The target is UPF0235 protein JSS10_06380 from the PVC group, possibly one domain of it: MILTVKVVPRARKNEIAGYENGILKVRLKAVPEKGQANEELIDFLAEELELPKSSLTLVRGRTGRLKHVKIEGLDETQFLKRYV
The starting binder is a nanobody, numbered straight along the chain rather than by an antibody scheme: QVQLQESGGGLVQAGGSLRLSCKASGIILGDYVTTWYRQAPGKERELVALIYPTDDTYTVDSVKGRFTISRDNVQNTVYLEMNNLKPEDTAVYYCNAINEDTLAQYWGQGTQVTVSS

Computed backbone of the complex, before any changes:
Amino acid sequence: MILTVKVVPRARKNEIAGYENGILKVRLKAVPEKGQANEELIDFLAEELELPKSSLTLVRGRTGRLKHVKIEGLDETQFLKRYV
Amino acid sequence: QVQLQESGGGLVQAGGSLRLSCKASGIILGDYVTTWYRQAPGKERELVALIYPTDDTYTVDSVKGRFTISRDNVQNTVYLEMNNLKPEDTAVYYCNAINEDTLAQYWGQGTQVTVSS
Repeated sequence: MILTVKVVPRARKNEIAGYENGILKVRLKAVPEKGQANEELIDFLAEELELPKSSLTLVRGRTGRLKHVKIEGLDETQFLKRYV
Repeated sequence: QVQLQESGGGLVQAGGSLRLSCKASGIILGDYVTTWYRQAPGKERELVALIYPTDDTYTVDSVKGRFTISRDNVQNTVYLEMNNLKPEDTAVYYCNAINEDTLAQYWGQGTQVTVSS
């Protein structure tokens, strides 16, 4: 699946802030410099979804707050069951 | 005033084709990530395909090879060409536009696609 993520940086903790209309909002502790948020996002999502990091690929948004993440081995129904 | 208007939905037999249009006013879609989402009754809205300002595209595996997203910058319109339609493609299809820098976001009102067996 491809997941659209809006990132809010400089949070007190890494957390999912919501999921609405197919768009995930994630708060990350990382500062918004040169892809540091990208690595932290992938690590956080892999842990939350109980998937290997290798199954998550940042497809777009390496420098922006809008991210698109490809997730191997998970469909939208499975994502919603694990998260909602 | 920004508006996205979807059109081209309808009733079609399985194996048929439709072309959806998302026409924008008040923004230039060439500056936005434009995404088609769909929502079946009782389900969450799911991403189907997207196109970036750079013309890079992505399509989810369930429709890969059947659906194609494209943009006409002159018409300020993004299309979704849907071929070999299946009953599971039945949904309301929504156009979404997000600016990568500002995160400004707009949704259309949706167009119904119904695929009968």

The structures and outcomes here are all computed, plausible but untested in any experiment.

The site on the target is mostly strand, with Ile2, Thr4, Lys6, Tyr19, Ile23, Val59, Arg60, Leu66, His68 and Lys70. Loop residues Asn21, Gly22 and Arg65 join it, and helix residues Glu76 and Thr77 lie at its edge. It therefore mixes greasy patches with several positive charges. In the starting model, the binder's CDR2 places Tyr52, Thr54 and Asp56 around the target's Arg60, while Leu50 meets His68 and Tyr58 covers Ile2 and Val59. From CDR3, Glu100 forms a salt bridge with Arg60, Ile98 packs against Leu66, and Leu103 lies over Arg65 and Leu66. Framework residues Tyr37, Arg45, Leu47 and Trp107 add contacts around Ile2, Thr4, Asn21 and Gly22.

Each mutant below is compared with the reference, the best design so far. A mutant predicted to be better becomes the new reference; otherwise the reference stays.

Is the combination Gly30→Ser (CDR1), Pro53→Glu and Thr54→Asp (both CDR2) an upgrade?
Result: No, a predicted downgrade. In the reference, Thr54 hydrogen-bonds to the target's Arg60, Pro53 only grazes it, and Gly30 has no steady contact. The mutant's binding pose is uncertain. Two new acids near an arginine look sensible on charge, so the contacts don't explain the loss, and the three substitutions can't be separated.

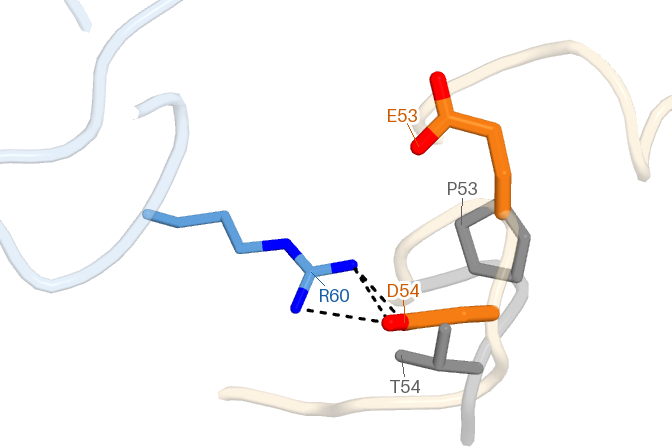
Close-up of Thr54→Asp and Pro53→Glu beside the target's Arg60, with old side chains gray, new ones orange and target residues blue. Throughout, dashed lines are the polar contacts of just the one model drawn; a bond that most other predictions lack is treated as absent in the text.

Evaluate how Leu103→Arg, in CDR3, affects this binder compared with the reference.
Result: It probably underperforms the reference by a wide margin. Leu103 rests on the target's Arg65 and Leu66, and the model can't settle on a placement once arginine replaces it. A likely reason is charge: the new side chain brings a positive group towards Arg65, which is also positive.

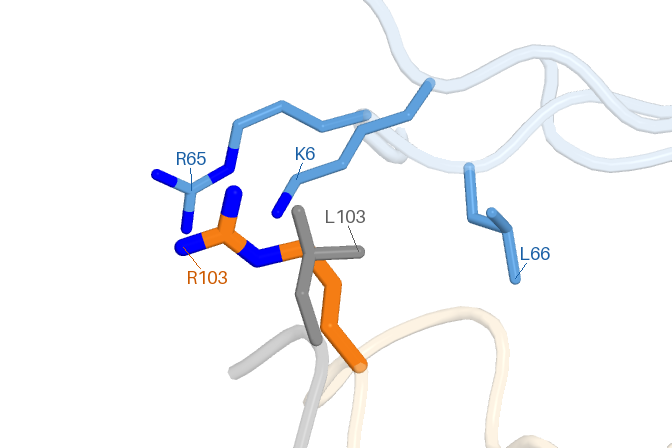
Close-up of Leu103→Arg near the target's Lys6, Arg65 and Leu66.

Hypothetically, would Asp56→Ser (CDR2), Asp101→Ser and Leu103→Pro (both CDR3) together make this binder worse at binding the target or better?
Result: Much worse, by prediction. Asp56 holds a salt bridge with the target's Arg60, Asp101 lightly touches Arg65, and Leu103 covers Arg65 and Leu66. None of these contacts can be relied on in the mutant. Serine has no charge to offer Arg60, which may contribute, but the trio doesn't show which substitution matters most.

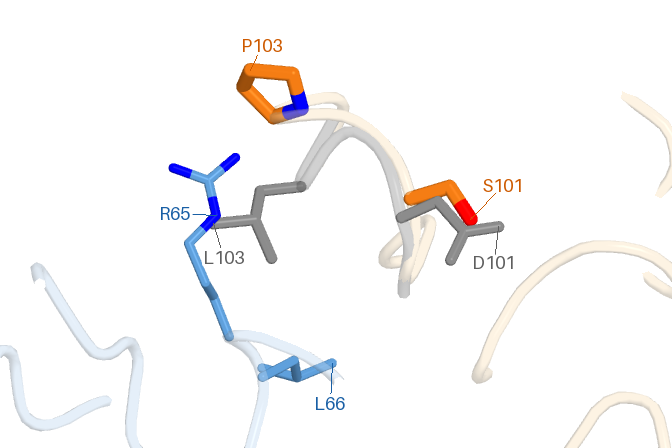
Close-up of Leu103→Pro and Asp101→Ser, laid onto the earlier design's pose, near the target's Arg65 and Leu66.

Would Tyr52→Leu, in CDR2, be considered an affinity-maturing change?
Result: No, it is predicted to erode affinity severely. Tyr52 packs against the target's Arg60 and His68 and also hydrogen-bonds to His68. Leucine is greasy but has neither an aromatic ring nor a polar group, so it can't replace that hydrogen bond. This probably helps explain why the modelled pose becomes unreliable.

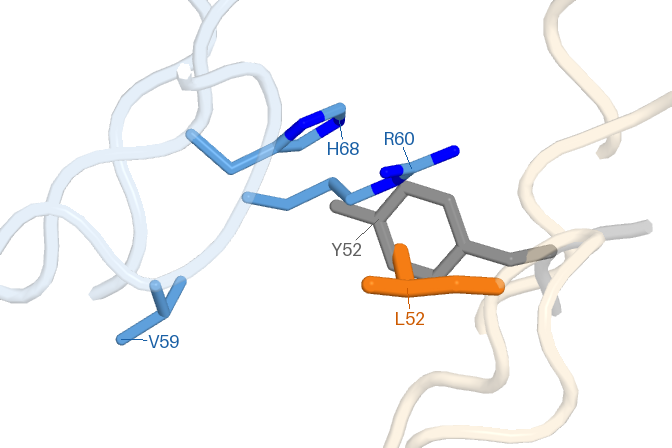
Close-up of Tyr52→Leu near the target's Val59, Arg60 and His68.

Is the set Tyr52→Ile, Tyr58→Ile (both CDR2) and Ile98→Leu (CDR3) an upgrade?
Result: No, a large predicted downgrade. The reference uses Tyr52 on the target's Arg60 and His68, Tyr58 on Ile2 and Val59, and Ile98 on Leu66. The mutant gives no dependable view of any of them. Isoleucine at 52 lacks tyrosine's hydrogen-bonding group, a plausible part of the problem, though the other two changes may share the blame.

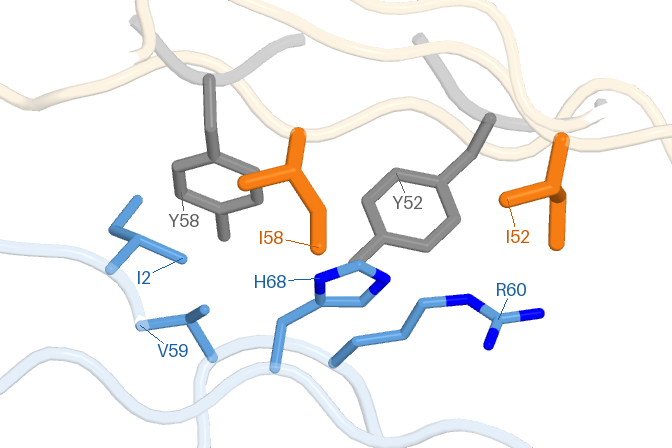
Close-up of Tyr58→Ile and Tyr52→Ile near the target's Ile2, Val59, Arg60 and His68.

Evaluate how Val33→Leu (CDR1), Pro53→Glu (CDR2) and Asp101→Val (CDR3) affect this binder compared with the reference.
Result: Together they probably leave it far behind the reference. All three original residues make only light contact: Val33 with the target's Leu66 and His68, Pro53 with Arg60, Asp101 with Arg65. Such small contacts don't account for so large a drop. Valine does remove a negative charge near Arg65, but its share is unknown.

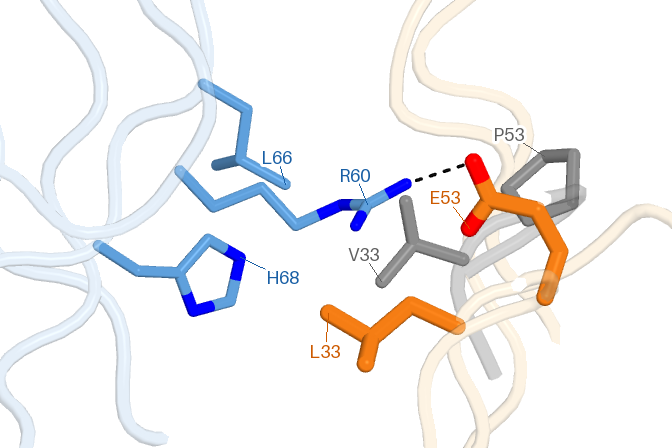
Close-up of Val33→Leu and Pro53→Glu near the target's Arg60, Leu66 and His68.

Hypothetically, would Tyr52→Arg, in CDR2, make this binder worse at binding the target or better?
Result: Much worse, by prediction. Tyr52 again starts out packed on the target's Arg60 and His68, with a hydrogen bond to His68, and the mutant has no trustworthy pose. Arginine is polar enough to hydrogen-bond, but it puts a positive charge where the target already has one, at Arg60. Repulsion is a reasonable inference.

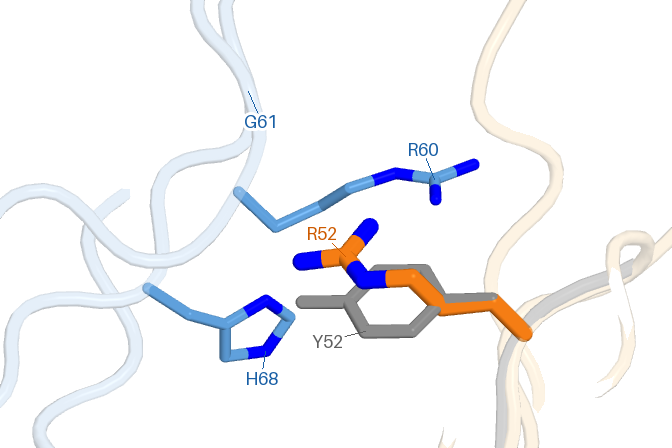
Close-up of Tyr52→Arg, laid onto the earlier design's pose, near the target's Arg60, Gly61 and His68.

Would Val33→Ala (CDR1), Glu100→Ser and Gln105→His (both CDR3) be considered an affinity-maturing set?
Result: No, it is predicted to erode affinity badly. Glu100 has a salt bridge with the target's Arg60, which uncharged serine can't make. Val33 brushes Leu66 and His68, and Gln105 brushes Lys6 and Ile23. The lost charge pair is the clearest candidate cause, but the set doesn't isolate it.

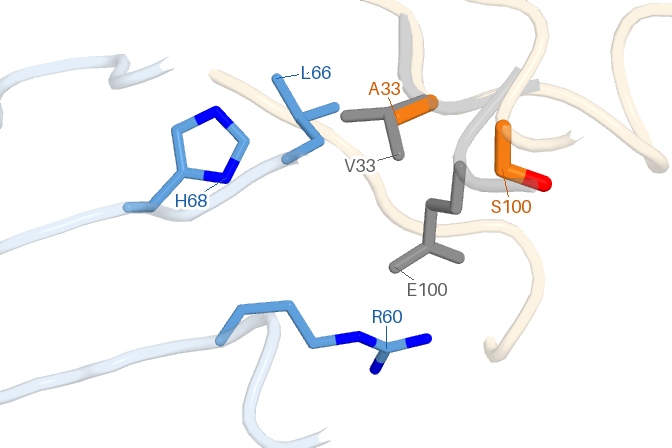
Close-up of Glu100→Ser and Val33→Ala, laid onto the earlier design's pose, near the target's Arg60, Leu66 and His68.

Is Leu50→Ile, in CDR2, an upgrade?
Result: No, more of a sidegrade in the predictions. Leucine packs against the target's His68, and isoleucine does the same. The two side chains are equally greasy and have the same number of atoms, which probably explains the near tie.

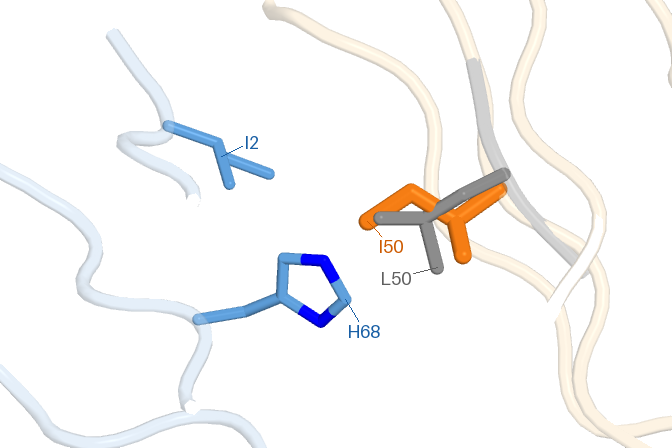
Close-up of Leu50→Ile near the target's Ile2 and His68.

Evaluate how Tyr58→Ile (CDR2), Ile98→Leu and Glu100→Trp (both CDR3) affect this binder compared with the reference.
Result: The mutant probably underperforms the reference by a lot. Tyr58 covers the target's Ile2 and Val59, Ile98 meets Leu66, and Glu100 pairs with Arg60. With all three changed, the model loses confidence in the complex. Tryptophan is large and uncharged, so it can't keep the salt bridge, though that may be only part of the story.

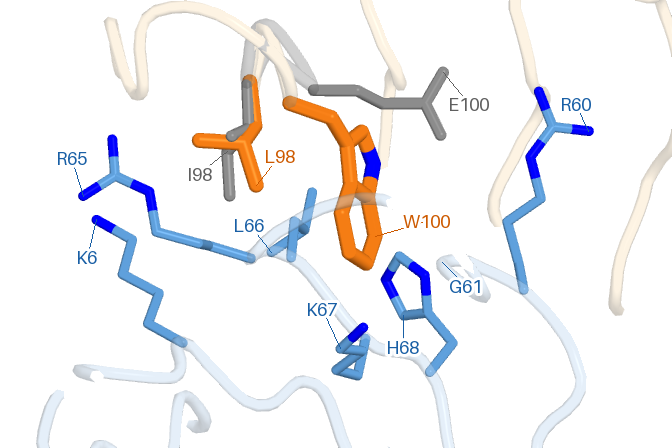
Close-up of Glu100→Trp and Ile98→Leu, laid onto the earlier design's pose, near target residues including Arg60, Arg65 and Leu66.

Hypothetically, would Thr57→Arg, in CDR2, make this binder worse at binding the target or better?
Result: Better, by prediction, so the reference now carries Arg57. Thr57 has no steady contact, whereas the backbone of Arg57 hydrogen-bonds to the target's Arg60. Elsewhere, the binder's Tyr58 reaches Arg60, Asp61 forms a salt bridge with Lys70 and Leu103 packs on Lys6, while Tyr37 loses Gly22. The benefit seems to come from this resettling rather than from the new side chain touching the target.

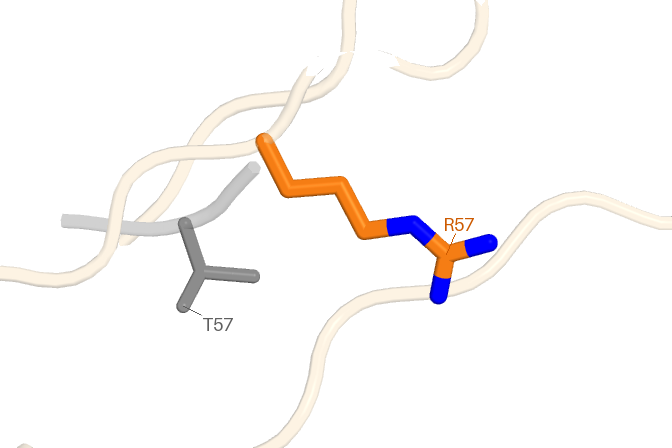
Close-up of Thr57→Arg, where no target residue is close enough to be drawn.

Would Asp56→Tyr (CDR2), Asn96→Glu and Leu103→Arg (both CDR3) be considered an affinity-maturing set?
Result: No, it is predicted to erode affinity heavily. In the reference, Asp56 packs on and salt-bridges the target's Arg60, Asn96 grazes Ile23, and Leu103 covers Lys6, Arg65 and Leu66. An arginine at 103 would face two positive residues, a likely source of trouble, but the loss of Asp56's charge could matter too.

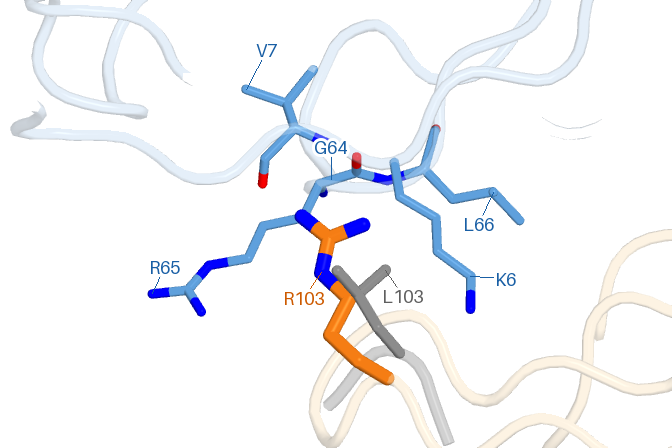
Close-up of Leu103→Arg, laid onto the earlier design's pose, near target residues including Lys6, Arg65 and Leu66.

Is Thr34→Val, in CDR1, an upgrade?
Result: No, more of a sidegrade, as far as the model can tell. Neither threonine nor valine has a steady contact with the target. The two are similar in size, so a swap away from the interface plausibly changes little.

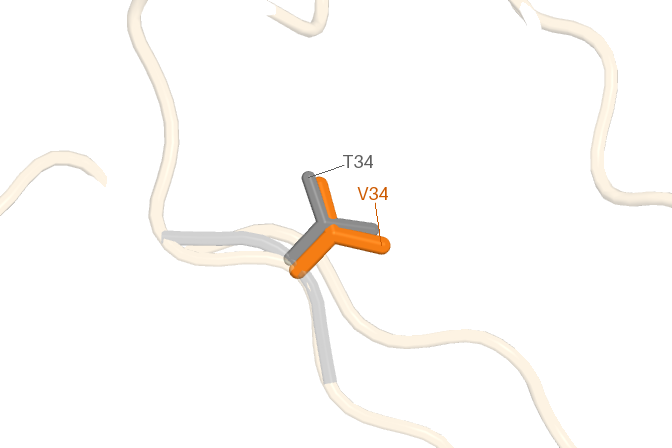
Close-up of Thr34→Val, where no target residue is close enough to be drawn.

Evaluate how Leu103→Met, in CDR3, affects this binder compared with the reference.
Result: It probably underperforms the reference. Methionine keeps leucine's packing on the target's Lys6 and Leu66 and gains Ile23, but it loses Arg65. Since both side chains are greasy, the lost Arg65 contact may be what costs the mutant, though the evidence is thin.

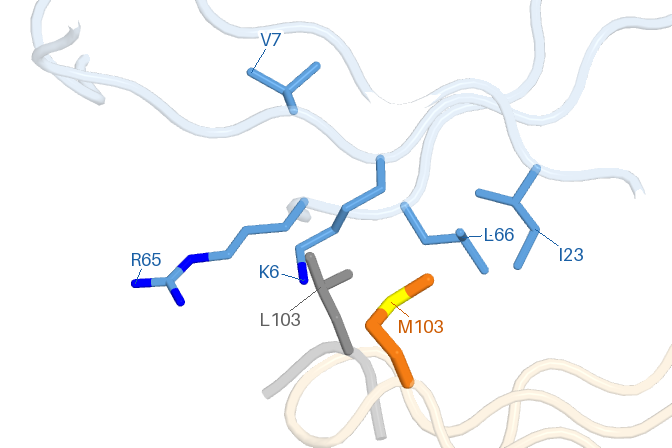
Close-up of Leu103→Met near target residues including Lys6, Ile23, Arg65 and Leu66.

Hypothetically, would Tyr58→His (CDR2), Ile98→Asp and Leu103→Ile (both CDR3) make this binder worse at binding the target or better?
Result: Much worse, by prediction. Tyr58 sits on the target's Ile2, Val59 and Arg60, Ile98 on Leu66, and Leu103 on Lys6, Arg65 and Leu66. None of this survives with any certainty. A charged aspartate in place of isoleucine is a poor match for greasy Leu66, probably one cause among several.

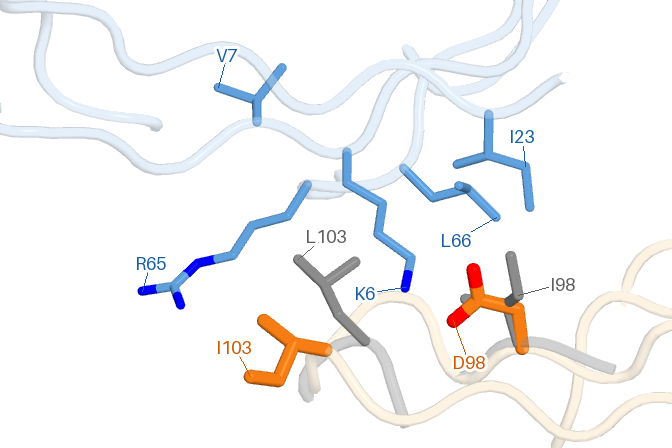
Close-up of Leu103→Ile and Ile98→Asp, laid onto the earlier design's pose, near target residues including Lys6, Arg65 and Leu66.

Would Tyr58→Arg, in CDR2, be considered an affinity-maturing change?
Result: No, it is predicted to erode affinity drastically. Tyr58 packs on the target's Ile2, Val59 and Arg60, and the arginine version has no well-defined pose. A positive side chain suits neither the greasy pair nor the like-charged Arg60, which probably explains the drop.

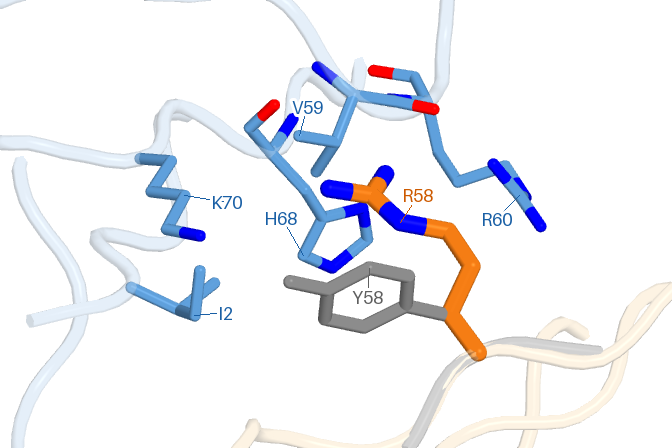
Close-up of Tyr58→Arg, laid onto the earlier design's pose, near target residues including Ile2, Val59 and Arg60.

Is the combination Leu50→Ile, Tyr58→Ile (both CDR2) and Leu103→Met (CDR3) an upgrade?
Result: Yes, a predicted upgrade, and it becomes the reference. Ile50 keeps the target's His68, and Met103 keeps Lys6, Arg65 and Leu66. Ile58 holds Val59 but gives up Ile2 and Arg60. Tyr37 regains Gly22, while Arg57 loses its backbone hydrogen bond to Arg60. Methionine alone fares worse, so its partners seem to change its effect; perhaps keeping Arg65 covered helps.

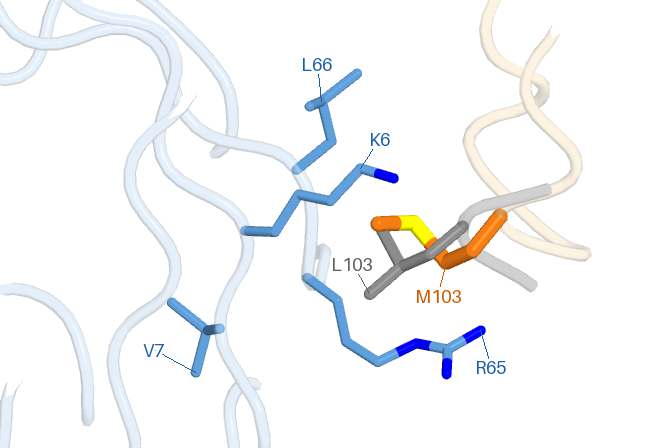
Close-up of Leu103→Met near target residues including Lys6, Arg65 and Leu66.

Evaluate how Glu100→Asp, in CDR3, affects this binder compared with the reference.
Result: It probably underperforms the reference. Glu100 now only skims the target's Leu66, while the side chain of Asp100 hydrogen-bonds to the backbone of Arg65 and Leu66. That looks like a gain, yet the binder's Glu46 also ends up close to the target's Glu76. Repulsion between these two acids may offset the new bonds.

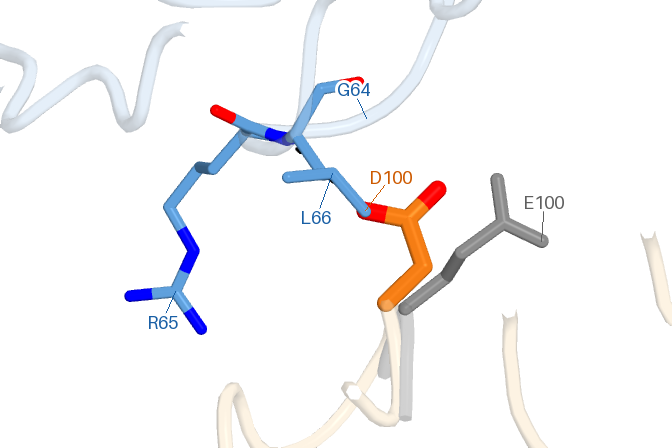
Close-up of Glu100→Asp near the target's Gly64, Arg65 and Leu66.

The overall best design is therefore the one carrying Ile50, Arg57, Ile58 and Met103, predicted to be far better than the start: QVQLQESGGGLVQAGGSLRLSCKASGIILGDYVTTWYRQAPGKERELVAIIYPTDDRITVDSVKGRFTISRDNVQNTVYLEMNNLKPEDTAVYYCNAINEDTMAQYWGQGTQVTVSS

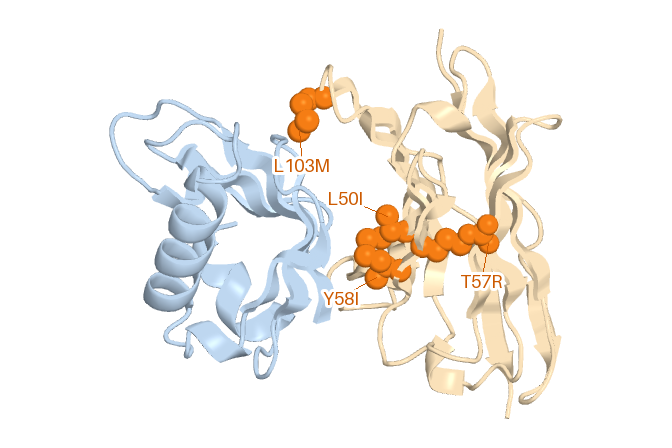
The whole final complex, with the target pale blue, the binder pale orange and the side chains that differ from the start shown as orange spheres.

What does this target want from a binder? Above all, the predictions favor a tyrosine at 52, which packs on the target's Arg60 and His68 and hydrogen-bonds to His68. Leucine and arginine each fail there alone, and isoleucine fails in company. Around Arg60, they also favor keeping Thr54 for its hydrogen bond and Asp56 for its salt bridge, though both were changed only alongside other residues.

Greasy side chains suit the rest of the core. Position 50 accepts leucine or isoleucine against His68. Position 58 works as tyrosine or, in the best design, isoleucine on Val59, but not as arginine. Position 103 needs an uncharged, greasy side chain over Lys6, Arg65 and Leu66; whether leucine or methionine is preferable depends on its neighbours. Ile98 on Leu66 is worth keeping, although its replacements were never tested alone.

At the edges, Asp61 pairs with Lys70, Gln105 hydrogen-bonds to Lys6, and the framework's Tyr37, Arg45, Leu47 and Trp107 hold the surface around Ile2, Thr4, Asn21, Gly22 and Ile23. Glutamate is favored over aspartate at 100, for reasons that remain unclear.

The main thing to avoid is positive charge pointed at Lys6, Arg60 or Arg65, as the arginines at 52, 58 and 103 suggest. Arg57 is no contradiction, since its modelled contact came through the backbone. Broad swaps across CDR2 and CDR3 are also risky: most combinations fared badly, and they rarely show which change was responsible.